# Side-chain changes in an antibody Fv modelled against a PqqD family protein

An arginine projects from a helix of the target, a PqqD family protein from an Alphaproteobacteria bacterium, and meets acidic, aliphatic and aromatic side chains of the starting antibody Fv. All structures and binding outcomes described here are computed, and none has been measured in an experiment.

Target sequence: MALLRRNPDMTVTTLEDGTFVVDPSTQAIFYLDTLAGGVWTALAEPMSAADLEALLLDAFPDRPRDTIIADLTALLRSMTERGLLLTSSD

Starting design: VH: QVQLQESGPGLVAPSQSLSITCTVSGFSLTQHDVNWVRQPPGKGLEWLGMIDYDGDTAYNSALKSRLSISKDNSKSQVFLKMNSLHTDDTARYYCARDILGDLEYWGQGTTVTVSS VL: DIVLTQSPASLSASVGETVTITCRASGNINFQLAWYQQKQGKSPQLLVYYADQLADGVPSRFSGSGSGTQYSLKINSLQPDDFGSYYCQHESDYTLTFGGGTKLEIK

Folding the sequences together gives this model.
Amino acid sequence: MALLRRNPDMTVTTLEDGTFVVDPSTQAIFYLDTLAGGVWTALAEPMSAADLEALLLDAFPDRPRDTIIADLTALLRSMTERGLLLTSSD
Amino acid sequence: QVQLQESGPGLVAPSQSLSITCTVSGFSLTQHDVNWVRQPPGKGLEWLGMIDYDGDTAYNSALKSRLSISKDNSKSQVFLKMNSLHTDDTARYYCARDILGDLEYWGQGTTVTVSS
Amino acid sequence: DIVLTQSPASLSASVGETVTITCRASGNINFQLAWYQQKQGKSPQLLVYYADQLADGVPSRFSGSGSGTQYSLKINSLQPDDFGSYYCQHESDYTLTFGGGTKLEIK
């Protein structure tokens, strides 16, 4: 099972309007909405996708499970594609 | 835009070694994992191995003794080496970018024929 | 290691038909299954990830389903462009396994 972690090369900036992550190598700027911000915060330590899923299911007991899983799955793929999250074979 | 392109020797003799280069663009090898997959003519897909963003590797257990994957992040290149070639190593060889265990972006592949 | 068994190995169908391809895993893979389409002479393309999530740009006539060890890809209202080979794939501990493939041919 792969662990997800923050890309340590990213710079995080919290402004009045929200949290932004900057890739210093490209100067790309990524705004973190509420879900992405929560995932980023949870990944202060590496976690598996299953652990993140369990965390979100616990945090949102009133929402349909299938919706939470679909939203998290899509978000993790997007964040990984953008280089915000890294996966390691270790 | 994400691109991967394989470059290989085309024809190689049995018992020799195969070296294929995957050149990537539109993303950084310091942020993404790359996999190698082959397909013999008329047959299915066979996973060969991968190299992660950190340089760690994993290999198909049946082929592990003959495979080596490495990369050069600054040149945006991933390398596949396979030793002790047999004629049944004839295949189209692909590199692909891994997103959470799924291969969303593939190169066009390069055909390698192992023949006397 | 997980083994994926696809069935059928080949299938003939007409444009407009609905087909279903199956993938059986040797152990529980908990929705961690992808489907790929490969048209003749082309690279594979991701269709479905996490068992039932469509990849970007994939038409809604494709759908994935399943749980545990049994998974399916359904193609409604076949189009001419849908003919080719289909593969399921699982990842565990950074090792990937493909099913044997299903060749979908025009009848």

Numbering is sequential along each chain. The arginine, target R77, shares its helical surface with T73, L76, T80 and E81. The site continues over the strand at L85 to S88 and both ends of the target chain. Each trial is compared with the baseline, the best design so far, and its changes are dropped unless stated otherwise.

## Trial 1: heavy-chain D to Y at positions 52 and 56

Heavy-chain D52 hydrogen-bonds to target S89, and D56 lies near the like-charged target D90. With tyrosine at both, the design ranks about level with the baseline. Y52 rests against target T87, while Y56 finds no stable partner. Relief of repulsion may offset the lost hydrogen bonds.

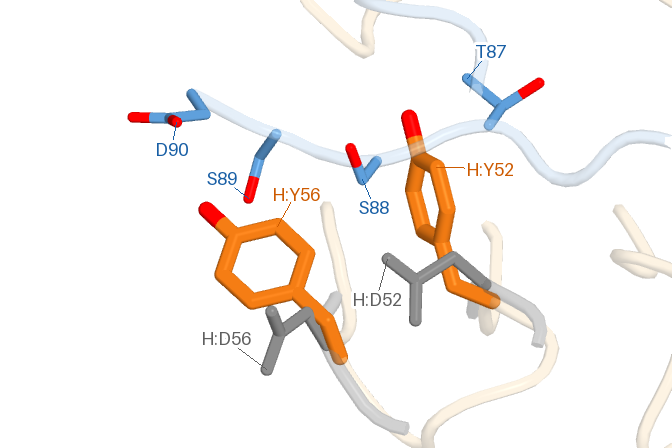
Heavy-chain D to Y at positions 52 and 56 near target T87, S89 and D90, with old side chains gray, new ones orange and target residues blue. In every panel, a dashed line is a polar contact in that particular model; the text goes by what most predictions agree on, which may be fewer bonds.

## Trial 2: heavy-chain H to E at position 32 and E to S at position 104

Heavy-chain H32 hydrogen-bonds to the backbone of target T80 and E81. Heavy-chain E104 forms a salt bridge with target R77 but sits near E81. The paired change brings a large predicted loss. E32 only grazes the target, and S104 holds R77 by a hydrogen bond alone. Losing the salt bridge and placing a new acid near E81 may both contribute.

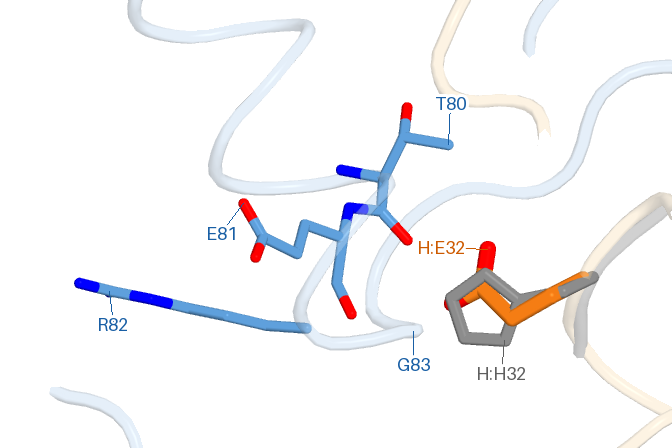
Heavy-chain H to E at position 32, beside target T80 to G83.

## Trial 3: heavy-chain Y to L at position 53 and I to R at position 99

Heavy-chain Y53 covers target L86, T87 and S88, while I99 lies against target R77, T80 and E81. The variant ranks far lower. It cannot be placed reliably on the target, so its contacts are unknown. An arginine beside R77 could be repelled, but that effect is not isolated.

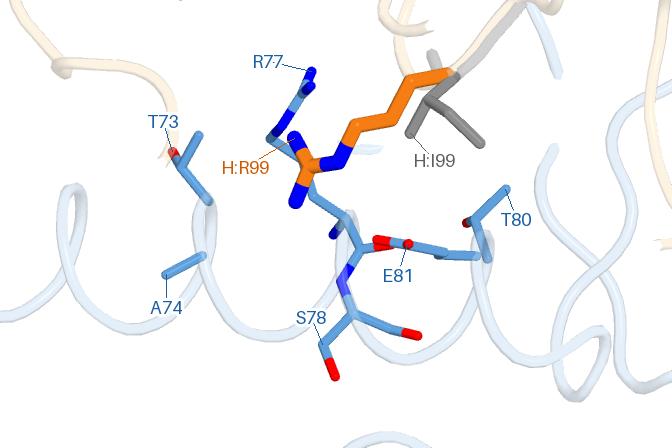
Heavy-chain I to R at position 99, overlaid on the baseline pose near target R77, T80 and E81.

## Trial 4: heavy-chain L to Y at position 100 and Y to R at position 105

Heavy-chain L100 nestles among target L76, R77 and T80, whereas Y105 has no lasting contact. The result is a predicted loss. Y100 reaches target L4 and A49 but leaves T80, and R105 stays unengaged. The salt bridge from heavy-chain E104 to R77 disappears, suggesting that the bulky ring may shift the loop.

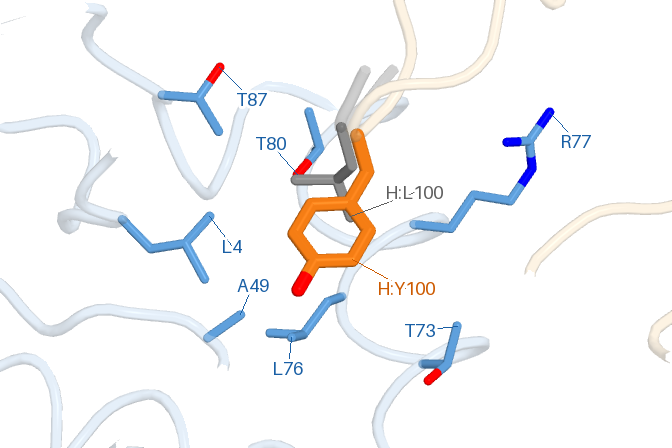
Heavy-chain L to Y at position 100, with target L4, A49, L76, R77 and T80.

## Trial 5: light-chain Y to L at position 50 and D to P at position 93

Light-chain Y50 spans target I69 and T73, and D93 hydrogen-bonds to the backbone of target M1. This pair of changes ranks lower. L50 reaches only T73, and P93 touches M1 without a hydrogen bond. Light-chain Q53 and Y94 also release target A70 and S88, respectively. Shorter reach and lost polar contact are both plausible causes.

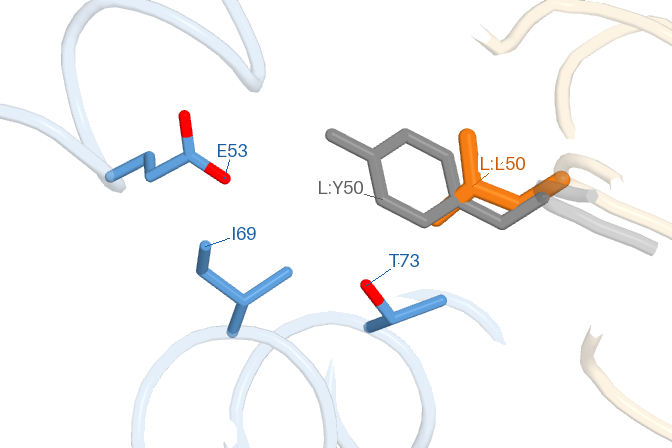
Light-chain Y to L at position 50, with target E53, I69 and T73.

## Trial 6: heavy-chain L to P at position 100

Heavy-chain L100, in contact with target L76, R77 and T80, is changed alone. A large predicted loss follows, and no dependable binding arrangement emerges. Proline offers less reach and restricts the backbone, so it probably underfills the site or distorts CDR-H3.

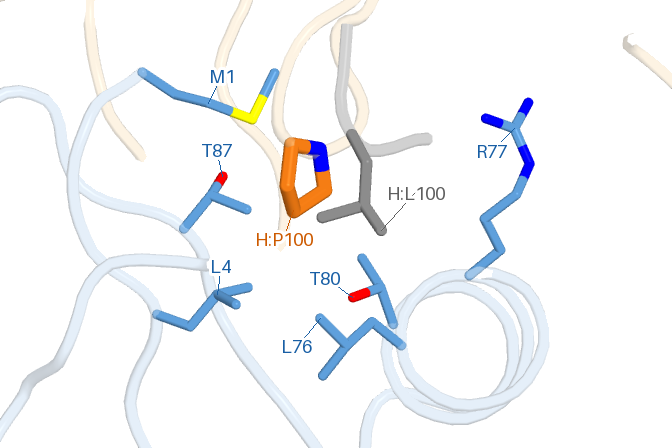
Heavy-chain L to P at position 100, with target L4, L76, R77 and T80.

## Trial 7: heavy-chain H to Y at position 32 and R to L at position 97

Heavy-chain H32 bonds to the backbone of target T80 and E81, and R97 just brushes E81. With both replaced, the design ranks far lower. Its position on the target is too uncertain for contacts to explain why. Added bulk and the removal of a positive charge near E81 are possible reasons.

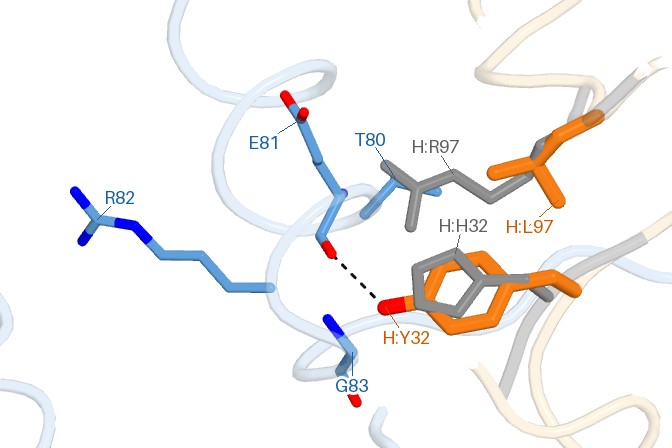
Heavy-chain H to Y at position 32 and R to L at position 97, near target T80 to G83.

## Trial 8: heavy-chain Y to R at position 53 and light-chain Y to T at position 94

Heavy-chain Y53 lies along target L86 to S88. Light-chain Y94 contacts target A2 and bonds to the backbone of S88 and S89. The predicted loss is large. R53 keeps L86 and bonds to the T87 backbone, but T94 disengages, and heavy-chain Q31 leaves target D23 and G83. Removing both rings likely leaves the strand poorly covered.

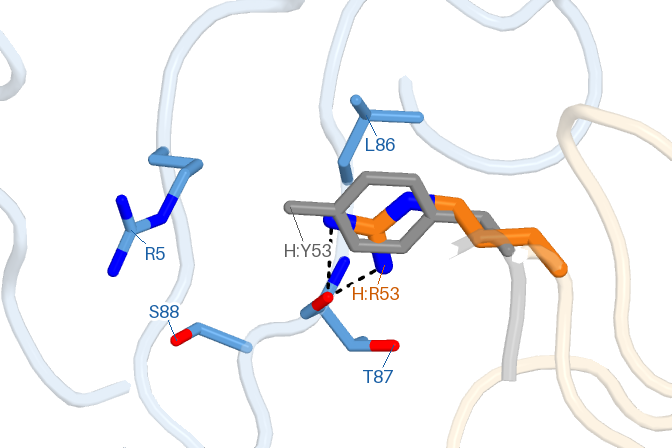
Heavy-chain Y to R at position 53, with target R5 and L86 to S88.

## Trial 9: heavy-chain Y to L at position 53 and R to S at position 97

Heavy-chain Y53 covers target L86 to S88, while R97 makes marginal contact with target E81. The variant ranks lower. L53 retains only L86, S97 has no stable partner, and heavy-chain Q31 moves from target D23 and G83 to L86. Leucine may be too small to replace the ring, although the serine could share responsibility.

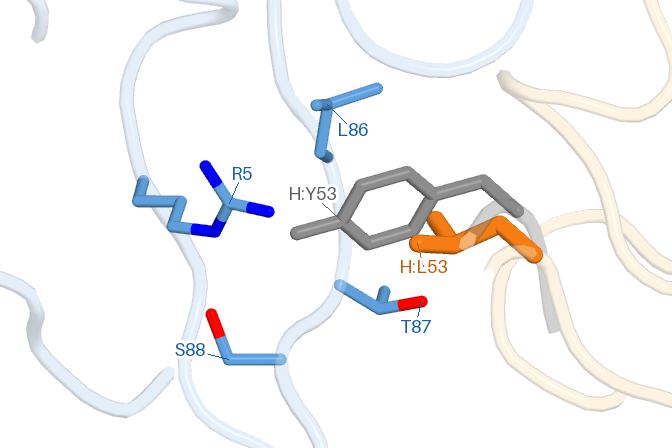
Heavy-chain Y to L at position 53, with target R5 and L86 to S88.

## Trial 10: heavy-chain Q to H at position 31 and light-chain D to L at position 93

Heavy-chain Q31 hydrogen-bonds to target D23 and touches G83, and light-chain D93 bonds to the target M1 backbone. Together the changes give a predicted loss. H31 bonds to target N7 and D9 instead, and L93 merely leans on M1. The new contacts apparently do not repay the original hydrogen bonds.

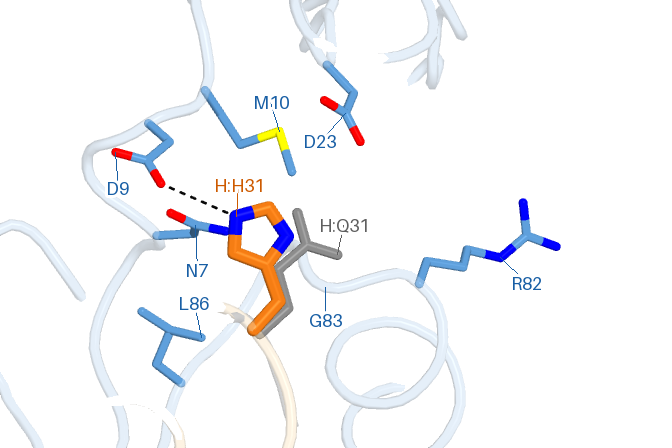
Heavy-chain Q to H at position 31, with target N7, D9, D23 and G83.

## Trial 11: heavy-chain R to K at position 97

Heavy-chain R97 sits at the edge of contact with target E81. Lysine leaves the ranking essentially unchanged. K97 is similarly peripheral, and the conserved positive charge probably preserves the local environment.

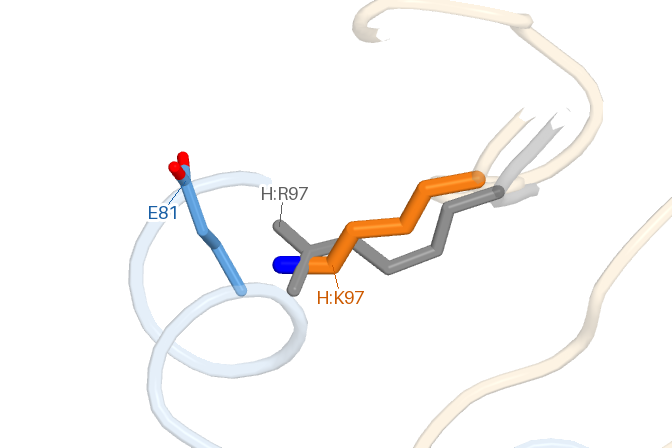
Heavy-chain R to K at position 97, beside target E81.

## Trial 12: heavy-chain L to I at position 100 and light-chain F to K at position 31

Heavy-chain L100 meets target L76, R77 and T80, and light-chain F31 has no consistent contact. The design ranks higher, and both changes enter the baseline. I100 keeps the helix contacts and adds target L4. K31 stays unengaged, though neighbouring light-chain Q32 now touches target M1. Isoleucine's branching may fit this hydrophobic patch better, but an indirect contribution from lysine cannot be excluded.

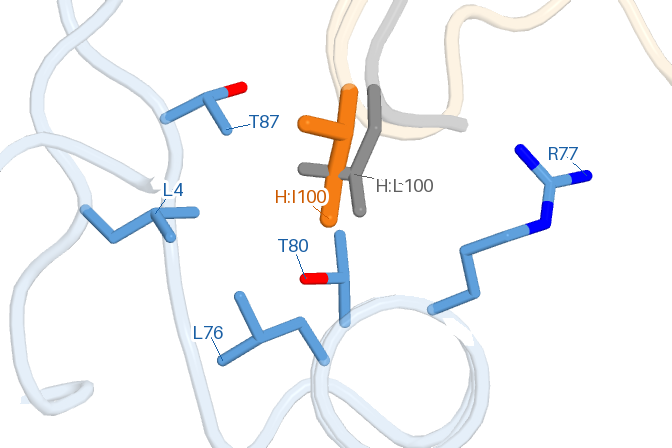
Heavy-chain L to I at position 100, with target L4, L76, R77 and T80.

## Trial 13: light-chain Y to M at position 94

In the current baseline, light-chain Y94 touches target A2, S88 and S89 and bonds to the backbone of L3 and S88. Methionine gives a predicted gain and is carried forward. M94 keeps the same packing partners without the hydrogen bonds. Heavy-chain Y53 gains a bond to target R5, while heavy-chain D52 loses its bonds to S89. A flexible nonpolar side chain may settle more easily between the target's two ends.

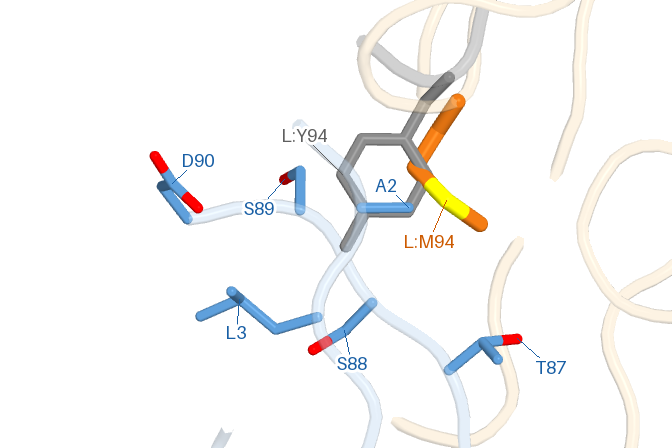
Light-chain Y to M at position 94, with target A2, L3, S88 and S89.

## Trial 14: heavy-chain D to Y at position 52 and I to V at position 99

Heavy-chain D52 now only skims target T87 and S88, and I99 contacts target R77, T80 and E81. The variant roughly ties with the baseline. Y52 lies along T87 to S89, while V99 loses E81 but bonds to R77 through its own backbone. Added strand contact may balance losses elsewhere, including the bond from heavy-chain Y53 to target R5.

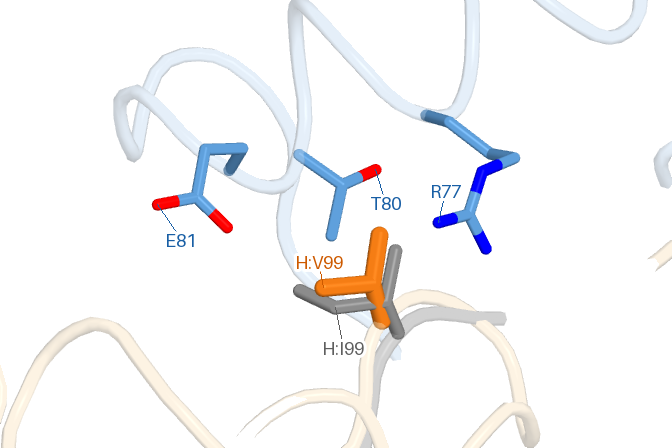
Heavy-chain I to V at position 99, with target R77, T80 and E81.

## Trial 15: heavy-chain Y to A at position 53 and I to V at position 100

Heavy-chain Y53 bonds to target R5 and covers L86 and T87, while I100 touches target L4, L76 and T80. Shortening both produces a predicted loss. A53 keeps only L86, and V100 contacts R77 and T80 but neither leucine. A new salt bridge from heavy-chain D54 to R5 seems insufficient to replace the lost hydrophobic contact.

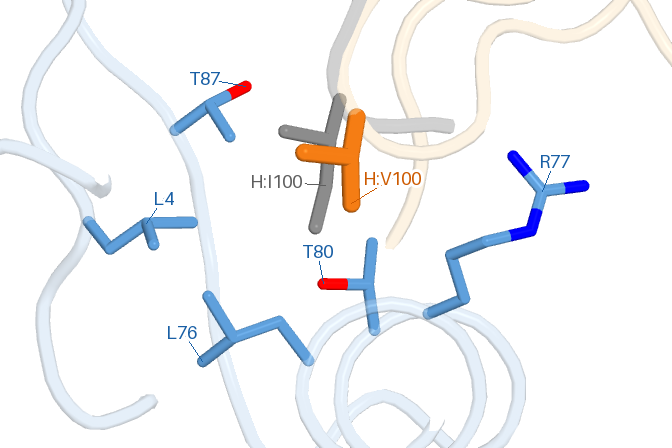
Heavy-chain I to V at position 100, with target L4, L76, R77 and T80.

## Trial 16: heavy-chain H to Y at position 32 and light-chain M to S at position 94

Heavy-chain H32 bonds to the target E81 backbone, and light-chain M94 touches target A2, S88 and S89. The combination ranks far lower. Y32 keeps the bond and leans on E81, but S94 reaches only S89, and heavy-chain Q31 releases target D23 and G83. A gap at position 94, a displaced CDR-H1, or both may be responsible.

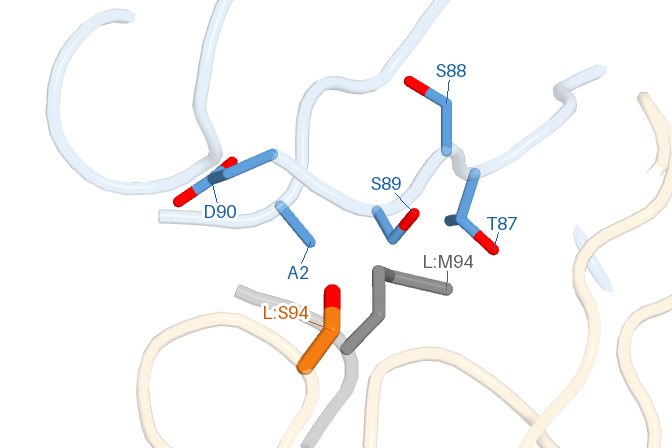
Light-chain M to S at position 94, with target A2, S88 and S89.

## Trial 17: heavy-chain D to N at position 33 and light-chain D to N at position 93

Heavy-chain D33 hydrogen-bonds to target T87, and light-chain D93 now rests against target M1. The amides yield a predicted gain, and both are kept. N33 adds a bond to the T87 backbone. N93 touches target M1 and S89 and bonds to D90 and the backbone of A2 and D90. Unlike aspartate, asparagine can donate side-chain hydrogen bonds and is not repelled by D90. This probably helps, though neither change is tested alone.

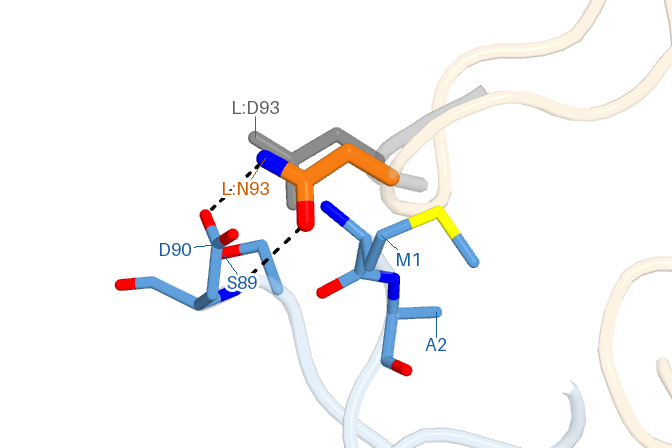
Light-chain D to N at position 93, with target M1, A2, S89 and D90.

## The resulting design

The design from trial 17 is the best overall and ranks far higher than the start. It carries heavy-chain N33 and I100 and light-chain K31, N93 and M94, and its interface is predicted with confidence.

Final design: VH: QVQLQESGPGLVAPSQSLSITCTVSGFSLTQHNVNWVRQPPGKGLEWLGMIDYDGDTAYNSALKSRLSISKDNSKSQVFLKMNSLHTDDTARYYCARDIIGDLEYWGQGTTVTVSS VL: DIVLTQSPASLSASVGETVTITCRASGNINKQLAWYQQKQGKSPQLLVYYADQLADGVPSRFSGSGSGTQYSLKINSLQPDDFGSYYCQHESNMTLTFGGGTKLEIK

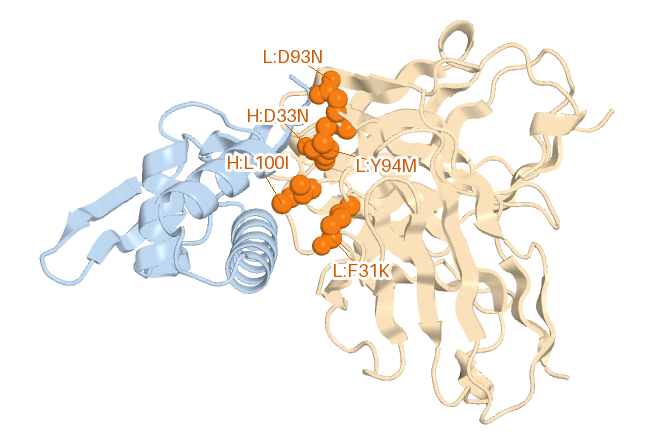
The final complex, with the target pale blue, the binder pale orange and side chains that differ from the start as orange spheres.

## What the predictions favor for this target

At the helix, the predictions favor branched aliphatic residues at heavy-chain positions 99 and 100, with I100 reaching target L4 and L76. Heavy-chain D102 and E104 pair with target R77, heavy-chain R97 pairs with E81, and light-chain Y49 and Y50 cover the surface around T73.

Along the strand and chain ends, they favor tyrosine at heavy-chain position 53, methionine at light-chain position 94, and neutral amides at heavy-chain position 33 and light-chain position 93. Every variant that loses the bond from heavy-chain Q31 to target D23 ranks lower.

Proline at heavy-chain position 100 is the clearest thing to avoid. The other cautions rest on paired changes. In the heavy chain, predicted losses accompany replacement of H32 or Y53, arginine at 99, and tyrosine or valine at 100. In the light chain, they accompany leucine at 50, nonpolar residues at 93 and short polar residues at 94.